Q: The target is small ribosomal subunit protein bS6 from Bacillota: MNDYETMLVFRPDIEDEKREALIERLKSVIGEGSQFSVDNWGLRKLAYEINDYPEGYYSLIEFKSEPDVIKEITRVCRISDILLRYMTIAKEN

The starting binder is a nanobody: EVQLVESGGGLVQPGRSLTLSCAASGFTGEVYMMGWYRQAPGKQRELVAAIIFDDPFYIDSVRGRFTISRDNAKNSIYLQMNSLRPEDTALYYCARKVRYPGEEVAKEYWGQGTQVTVSS

Predicted starting complex, target first:
């Protein structure tokens, strides 16, 4: 089990329920009994537009998982059309 | 070899200002985050301010008092800390989150920390 965090940047025109559904799907991929937390930073202006969006909704998730789960996390994020950006970080110690 | 080197900490009275600096060297990957964390005695390390995807972020307790900035020519970031309070007393760490080509995830890198003590 390693510690990870993933920053999610959602399209600003997405309903709360859709963002929550994606986060819940990610929690499901990580599995029950794993530590999982969400910190919603909210809507922010972007320094540069992404796909013509001048804003994004930022959510930070922190979790523990096995390294092999990360490929599935990345795949789910990659195919999601409500995300502008995502980045997963392996935390040291 | 990658390095992050903090400077600018010290002992100051409440209401005063300090500027922290963090010089980076040796990084060749894509930097997605550069920021400042702090750790008070007996507490967990917490984010203070960061530049994430080129946008600045601050925790609520420092918003309006602290300003993060960067100088790409010097490969450095700064934390201007105004109106310091005893509660800001902590060891302040510079951090970067960097992804190298071919890597699935980014890694985080830390400096050694610089002490800020705010005491009357």
């Amino acid at each position: 089990m390693n510690d990870y965090e993933t920053m999610l940047v959602f399209r600003p025109d997405i309903e709360d329920e859709k963002r929550e559904a994606l986060i819940e799907r990610l929690k499901s991929v990580i599995g029950e009994g794993s530590q999982f937390s969400v910190d919603n930073w909210g809507l922010r202006k972007l320094a540069y537009e992404i796909n013509d969006y001048p804003e994004g909704y930022y959510s930070l998730i922190e979790f523990k998982s096995e390294p092999d789960v990360i490929k599935e996390i990345t795949r789910v994020c990659r195919i999601s059309d409500i995300l502008l950006r995502y980045m997963t970080i392996a935390k040291e110690n | 070899e990658v390095q992050l080197v903090e400077s600018g900490g010290g002992l100051v009275q409440p209401g005063r200002s300090l500027t922290l600096s963090c010089a980076a060297s040796g990084f060749t990957g894509e930097v997605y985050m550069m920021g400042w964390y702090r750790q008070a005695p007996g507490k967990q390390r917490e984010l203070v301010a960061a530049i994430i995807f080129d946008d600045p972020f601050y925790i609520d307790s420092v918003r309006g008092r602290f300003t993060i900035s960067r100088d790409n020519a010097k490969n450095s970031i700064y934390l201007q800390m105004n109106s310091l309070r005893p509660e800001d007393t902590a060891l302040y760490y510079c951090a970067r989150k960097v992804r190298y080509p071919g890597e699935e995830v980014a890694k985080e890198y830390w400096g050694q920390g610089t002490q800020v003590t705010v005491s009357s």

Where do they meet?

A: Mostly on the target's strands. Numbering each chain sequentially, the binder's CDR2 loop sets Phe53 against target Val9, Arg85 and Met87, and also covers target Trp41. In CDR3, Ala106 forms backbone hydrogen bonds with target Thr88 and Ala90, while Lys97 makes a salt bridge with target Glu5. All structures and binding changes here are computed predictions, unconfirmed by measurement.

Q: Is the interaction likely to be reinforced by F53W+F57I+E108S?

A: Yes, reinforcement is predicted, and this becomes the baseline. The larger Trp53 keeps phenylalanine's partners and adds target Tyr86. Ile57 retains target Trp41 and Arg44 but loses target Tyr58. Ser108 gives up packing against target Lys91, yet removes a negative charge near target Glu5. Broader packing and less repulsion may both contribute.

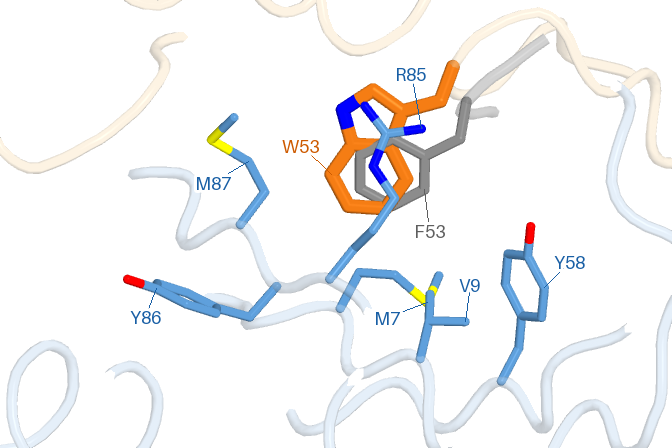
F53W, with the old side chain gray, the new one orange, and target residues including Val9, Tyr86 and Met87 blue. Throughout, dashed lines are the polar contacts of just the one model drawn; the text follows the consensus of the predictions, so the two can differ.

Q: Is W53M+V105L expected to increase affinity?

A: No; a large decrease is expected. In the baseline, Trp53 covers the patch around target Met87, and Val105 touches target Tyr4 and Thr88. The variant cannot be placed reliably, so its contacts offer no explanation.

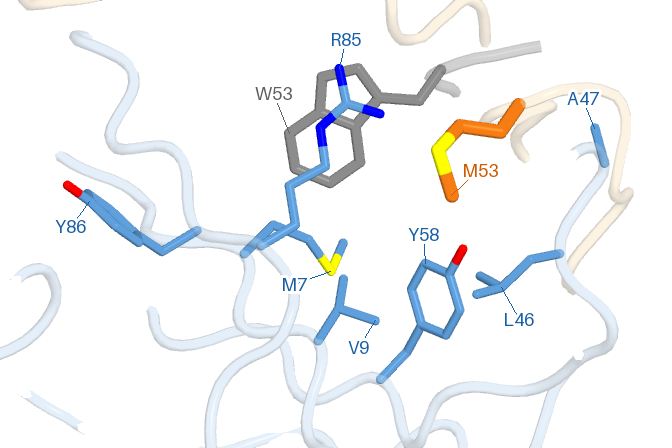
W53M beside target Met7, Val9, Arg85 and Tyr86.

Q: Say we engineer M33E+W53F into the binder. Gain, loss, or no real change in binding?

A: A predicted loss. Binder position 33, in CDR1, makes no lasting contact either way, and Phe53 touches the same target residues as tryptophan. The contacts leave this unexplained, though a smaller ring or the new charge could matter.

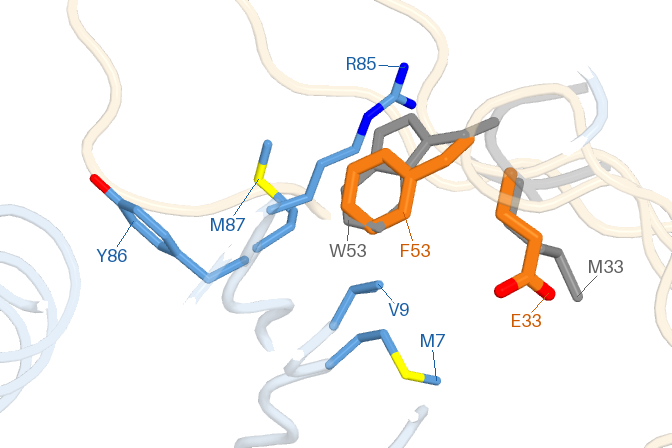
W53F and M33E with target Val9, Arg85, Tyr86 and Met87.

Q: Is D54W+A106L likely to reinforce the interaction?

A: No, it is predicted to be severely undermined. Binder Asp54 only grazes target Ala47 and Tyr48, while Ala106 lies against target Met87 and Ile89. Both replacements add bulk that may be hard to accommodate, but no dependable bound structure emerges.

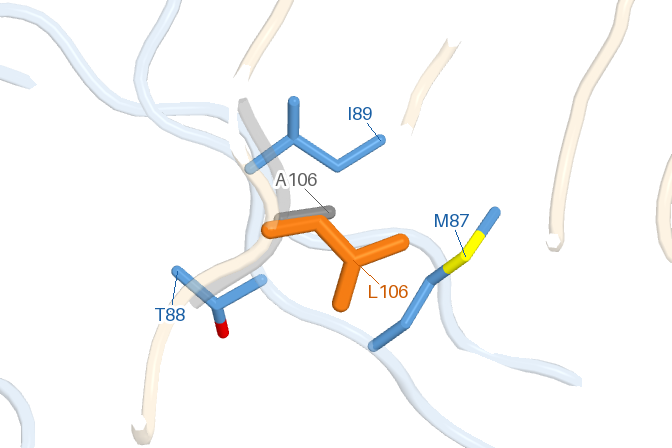
A106L beside target Met87, Thr88 and Ile89.

Q: Should we expect higher affinity from Y32L+A106V?

A: Yes, an increase is expected, and both carry forward into the baseline. Val106 keeps alanine's backbone bonds and adds packing against target Thr88. Valine favors an extended backbone, which may suit this strand pairing. In CDR1, Leu32 keeps target Met87 but loses tyrosine's contacts with Met7 and Ile89. Binder Ser108 also gains hydrogen bonds to target Ala90 and Asn93. Neither replacement can be credited alone.

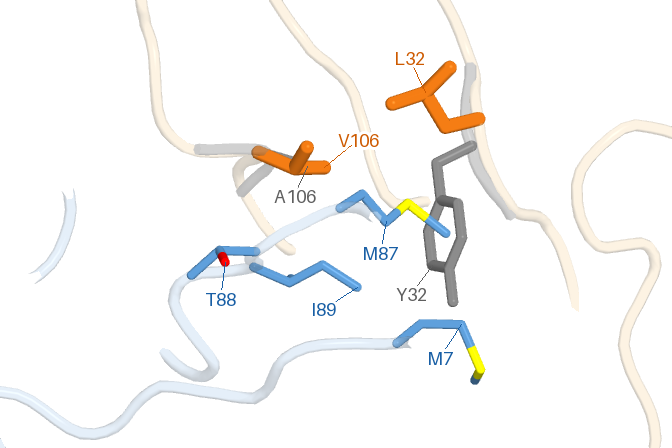
A106V and Y32L with target Met7, Met87, Thr88 and Ile89.

Q: Suppose we introduce K107M+S108Y. Gain, loss, or no real change?

A: A large predicted loss. Binder Lys107 only brushes the target, but Ser108 hydrogen-bonds to target Ala90 and Asn93. Tyrosine may not fit where serine does, although without a trustworthy model of the complex that remains a guess.

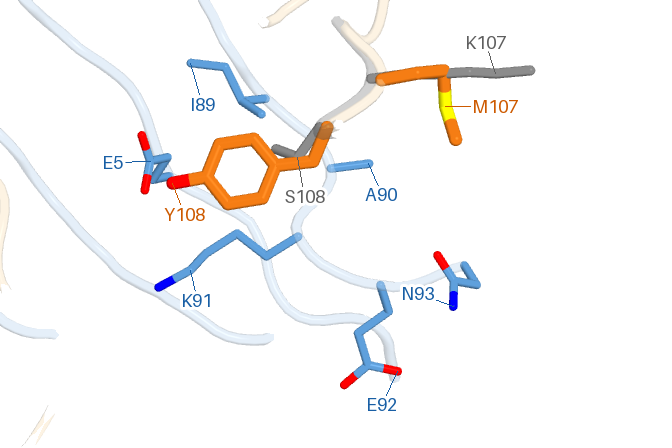
S108Y and K107M near target Glu5 and Ile89 through Asn93.

Q: Is the interaction likely to be reinforced by V31T+R99A+K107Y?

A: No, it is predicted to stay about the same, so the baseline stands. Binder positions 31 and 99 make no persistent contact before or after, and Tyr107 loses only lysine's faint touch on target Ala90 and Asn93. These side chains appear peripheral.

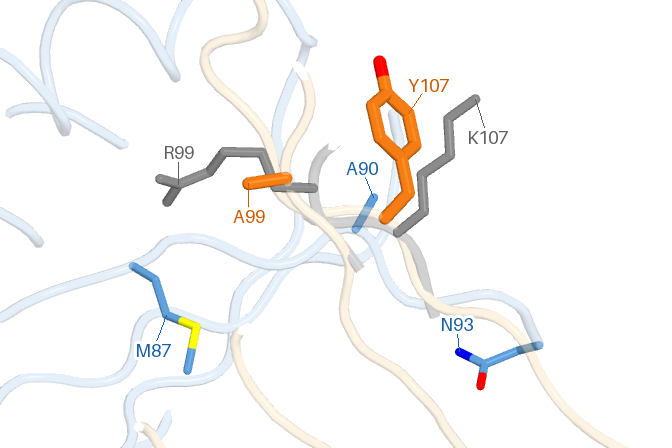
K107Y and R99A with target Met87, Ala90 and Asn93.

Q: Is W53F+K107S expected to raise affinity?

A: No; a large decrease is expected. In this baseline Trp53 reaches target Met7 and Tyr86, and phenylalanine loses both. Ser107 gives up only glancing contacts, though neighboring Ser108 loses its bond to target Asn93. The smaller ring is a plausible cause, but it is not isolated.

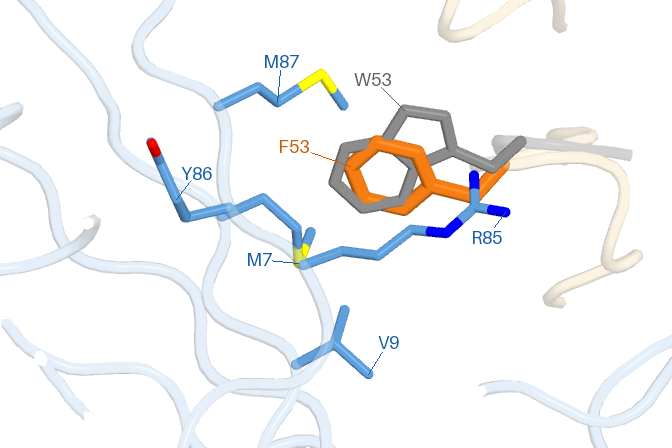
W53F among target Met7, Val9, Arg85, Tyr86 and Met87.

Q: Say we build in E104M+S108T. Gain, loss, or no real change?

A: A modelled loss. In CDR3, Glu104 touches target Lys71, and methionine adds Ile70 and Thr74 on the same helix, but removes a negative charge beside that lysine. Thr108 keeps the bond to target Ala90 and loses the one to Asn93. The added packing apparently fails to compensate.

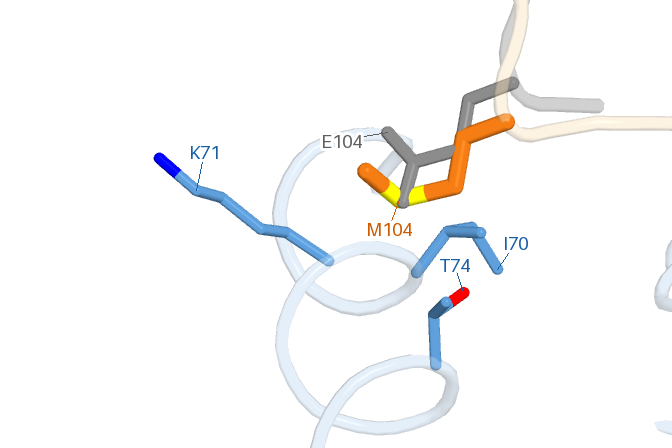
E104M beside target Ile70, Lys71 and Thr74.

Q: Is V106W+S108N likely to strengthen the interaction?

A: No, it is predicted to be much weaker, with no reliable binding arrangement. Binder Val106 and Ser108 normally lie along the target stretch from Met87 to Asn93. Tryptophan might crowd that backbone pairing, and asparagine might not reproduce serine's hydrogen bonding.

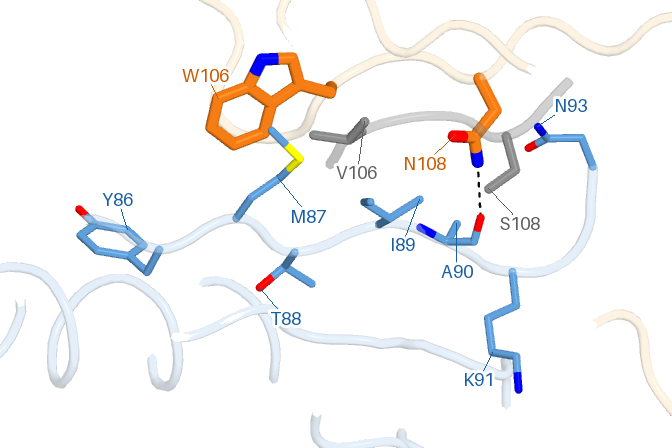
V106W and S108N along target Tyr86 through Lys91, with Asn93.

Q: Is V31T+M33V expected to increase affinity?

A: Yes, an increase is expected, and this is the new baseline. Val33 rests against target Met87, which methionine only skims, while Thr31 still makes no steady contact. Farther away, binder Ser108 trades its bond to target Asn93 for backbone pairing with Ala90, and binder Tyr109 meets Asn93. Since V31T also appears in a neutral variant, Val33 seems the likelier contributor.

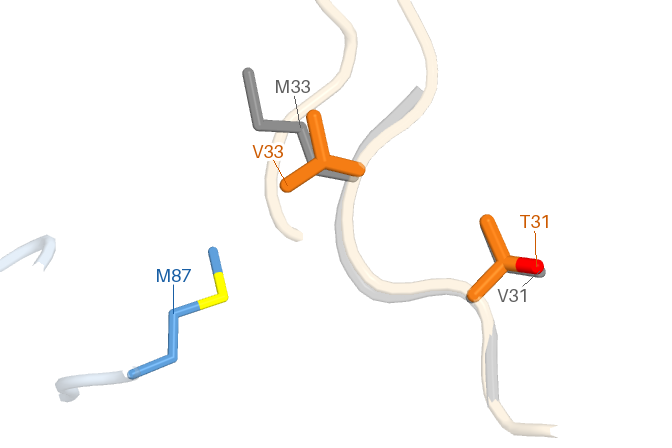
M33V and V31T with target Met87.

Q: Suppose we make W53F+V106L. Gain, loss, or no real change?

A: A predicted loss. Phe53 again lacks target Met7 and Tyr86. Leu106 keeps valine's backbone bonds but not its packing against target Thr88, and binder Ser108 loses its backbone pairing with target Ala90. Both loops seem to fit less closely.

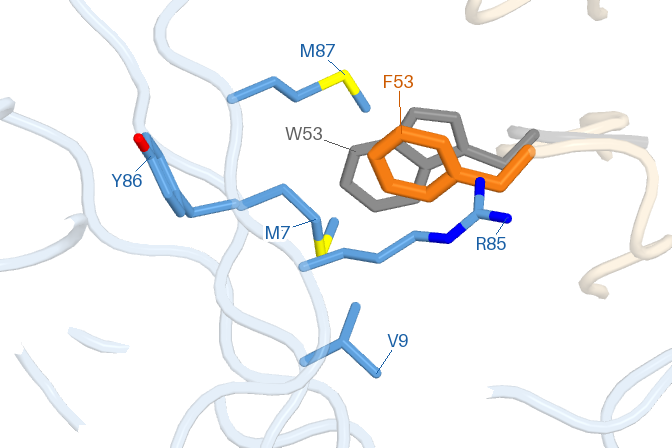
W53F facing target Met7, Val9, Tyr86 and Met87.

Q: Is the interaction likely to be reinforced by D55G+I57V+V106A?

A: No, it is predicted to be greatly undermined. Binder Asp55 lies against target Leu46 and Ala47, hydrogen-bonding to the Ala47 backbone and to target Tyr58. Glycine, lacking a side chain, keeps only a trace of the Ala47 contact. Val57 preserves isoleucine's partners, while Ala106 loses packing against target Met87 and Thr88. The cost probably arises at 55, 106 or both.

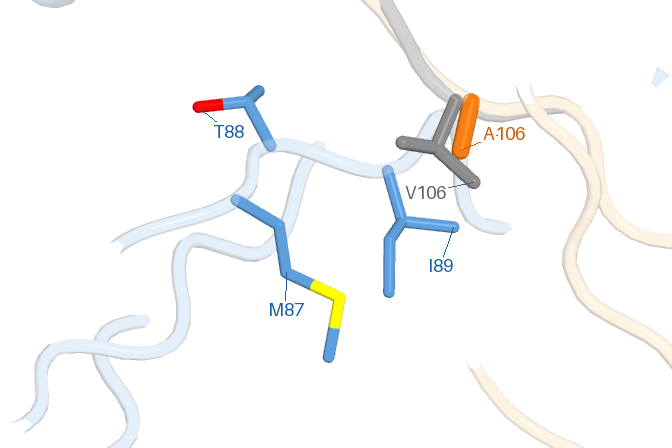
V106A beside target Met87, Thr88 and Ile89.

Q: Should V33E+K107Y+S108E increase affinity?

A: No; a decrease is expected. Glu33 largely loses valine's contact with target Met87, a nonpolar partner ill suited to a charge. Tyr107 makes no stable contact. Glu108 gains a salt bridge to target Lys91 and a bond to the Glu92 backbone, but gives up serine's bonds to Ala90. A new salt bridge need not outweigh what is lost around it.

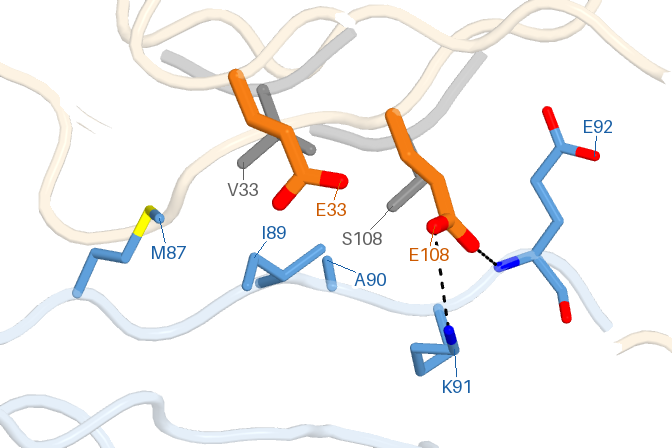
S108E and V33E with target Met87, Ala90, Lys91 and Glu92.

Q: Say we engineer in W53F+V106A+K107R. Gain, loss, or no real change?

A: A large computed loss. Phe53 loses target Met7, Val9 and Tyr86, and Ala106 keeps its backbone bonds but packs only against target Ile89. Arg107, like lysine, hardly reaches the target. Shrinking two central side chains probably leaves the strands poorly covered.

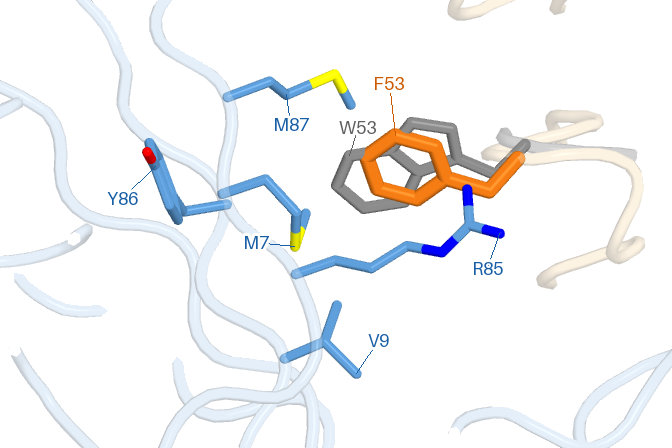
W53F with target Met7, Val9, Arg85 and Met87.

Q: Is V106Y+S108Q likely to reinforce the interaction?

A: No, a sharp weakening is predicted. Binder Val106 and Ser108 both pair with the target backbone at Ala90, and longer side chains may disturb that approach. The variant has no convincing placement from which to check this.

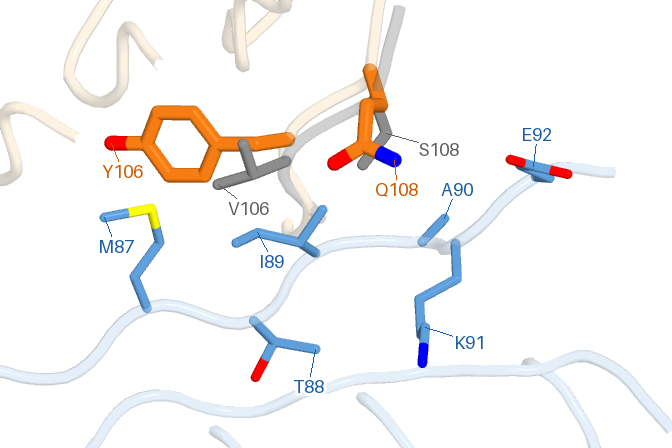
V106Y and S108Q along target Met87 through Glu92.

Q: Is Y58F+K97R+V106Y expected to increase affinity?

A: No; a large decrease is expected. The binder's own position 58 has no steady contact either way, and Arg97 preserves the salt bridge to target Glu5. Tyr106 keeps the backbone bonds but loses packing against target Thr88. Binder Tyr109 and Trp110 also lose their holds on target Asn93 and Lys91, respectively, suggesting that this stretch is displaced.

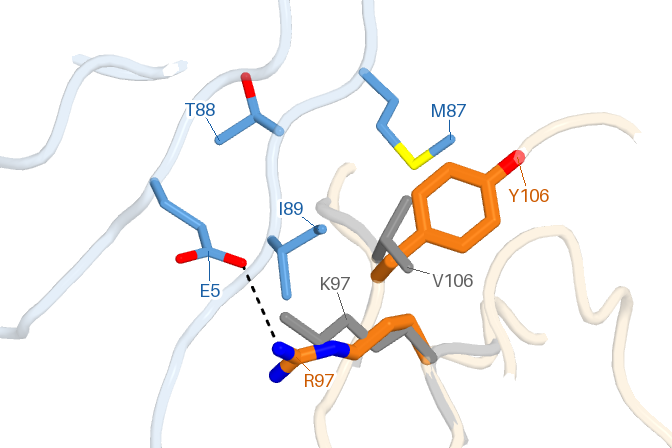
V106Y and K97R with target Glu5, Met87, Thr88 and Ile89.

Q: Which design comes out best overall?

A: The one carrying V31T+Y32L+M33V+F53W+F57I+A106V+E108S. It is predicted to bind far better than the start, with a confidently modelled interface.

Its sequence is: EVQLVESGGGLVQPGRSLTLSCAASGFTGETLVMGWYRQAPGKQRELVAAIIWDDPIYIDSVRGRFTISRDNAKNSIYLQMNSLRPEDTALYYCARKVRYPGEEVVKSYWGQGTQVTVSS

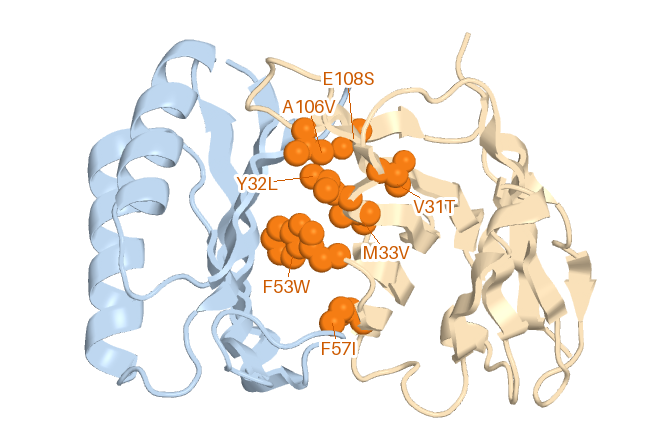
The final complex, with the target pale blue, the binder pale orange and side chains that differ from the start as orange spheres.

Q: What does this target want from a binder?

A: The predictions favor close nonpolar packing around target Met87. That means a broad tryptophan at binder position 53, reaching target Met7, Val9 and Tyr86, with leucine at 32 and valine at 33 alongside. They also favor CDR3 pairing its backbone with target Thr88 and Ala90, through a compact, branched valine at 106 and a small, hydrogen-bonding serine at 108.

Around that core, the favored design keeps Asp55 bonded to target Ala47 and Tyr58, nonpolar side chains at binder 47, 52 and 57 against target Trp41, and a positive charge at 97 facing target Glu5. Binder positions 31, 99 and 107 look more tolerant.

The predictions disfavor variants that shrink Trp53, put alanine or a bulkier residue in place of Val106, enlarge Ser108, strip Asp55 of its side chain, or place glutamate at 33. Every variant combines replacements, so these preferences are inferences, best supported at 53, 106 and 108, where the pattern recurs most often.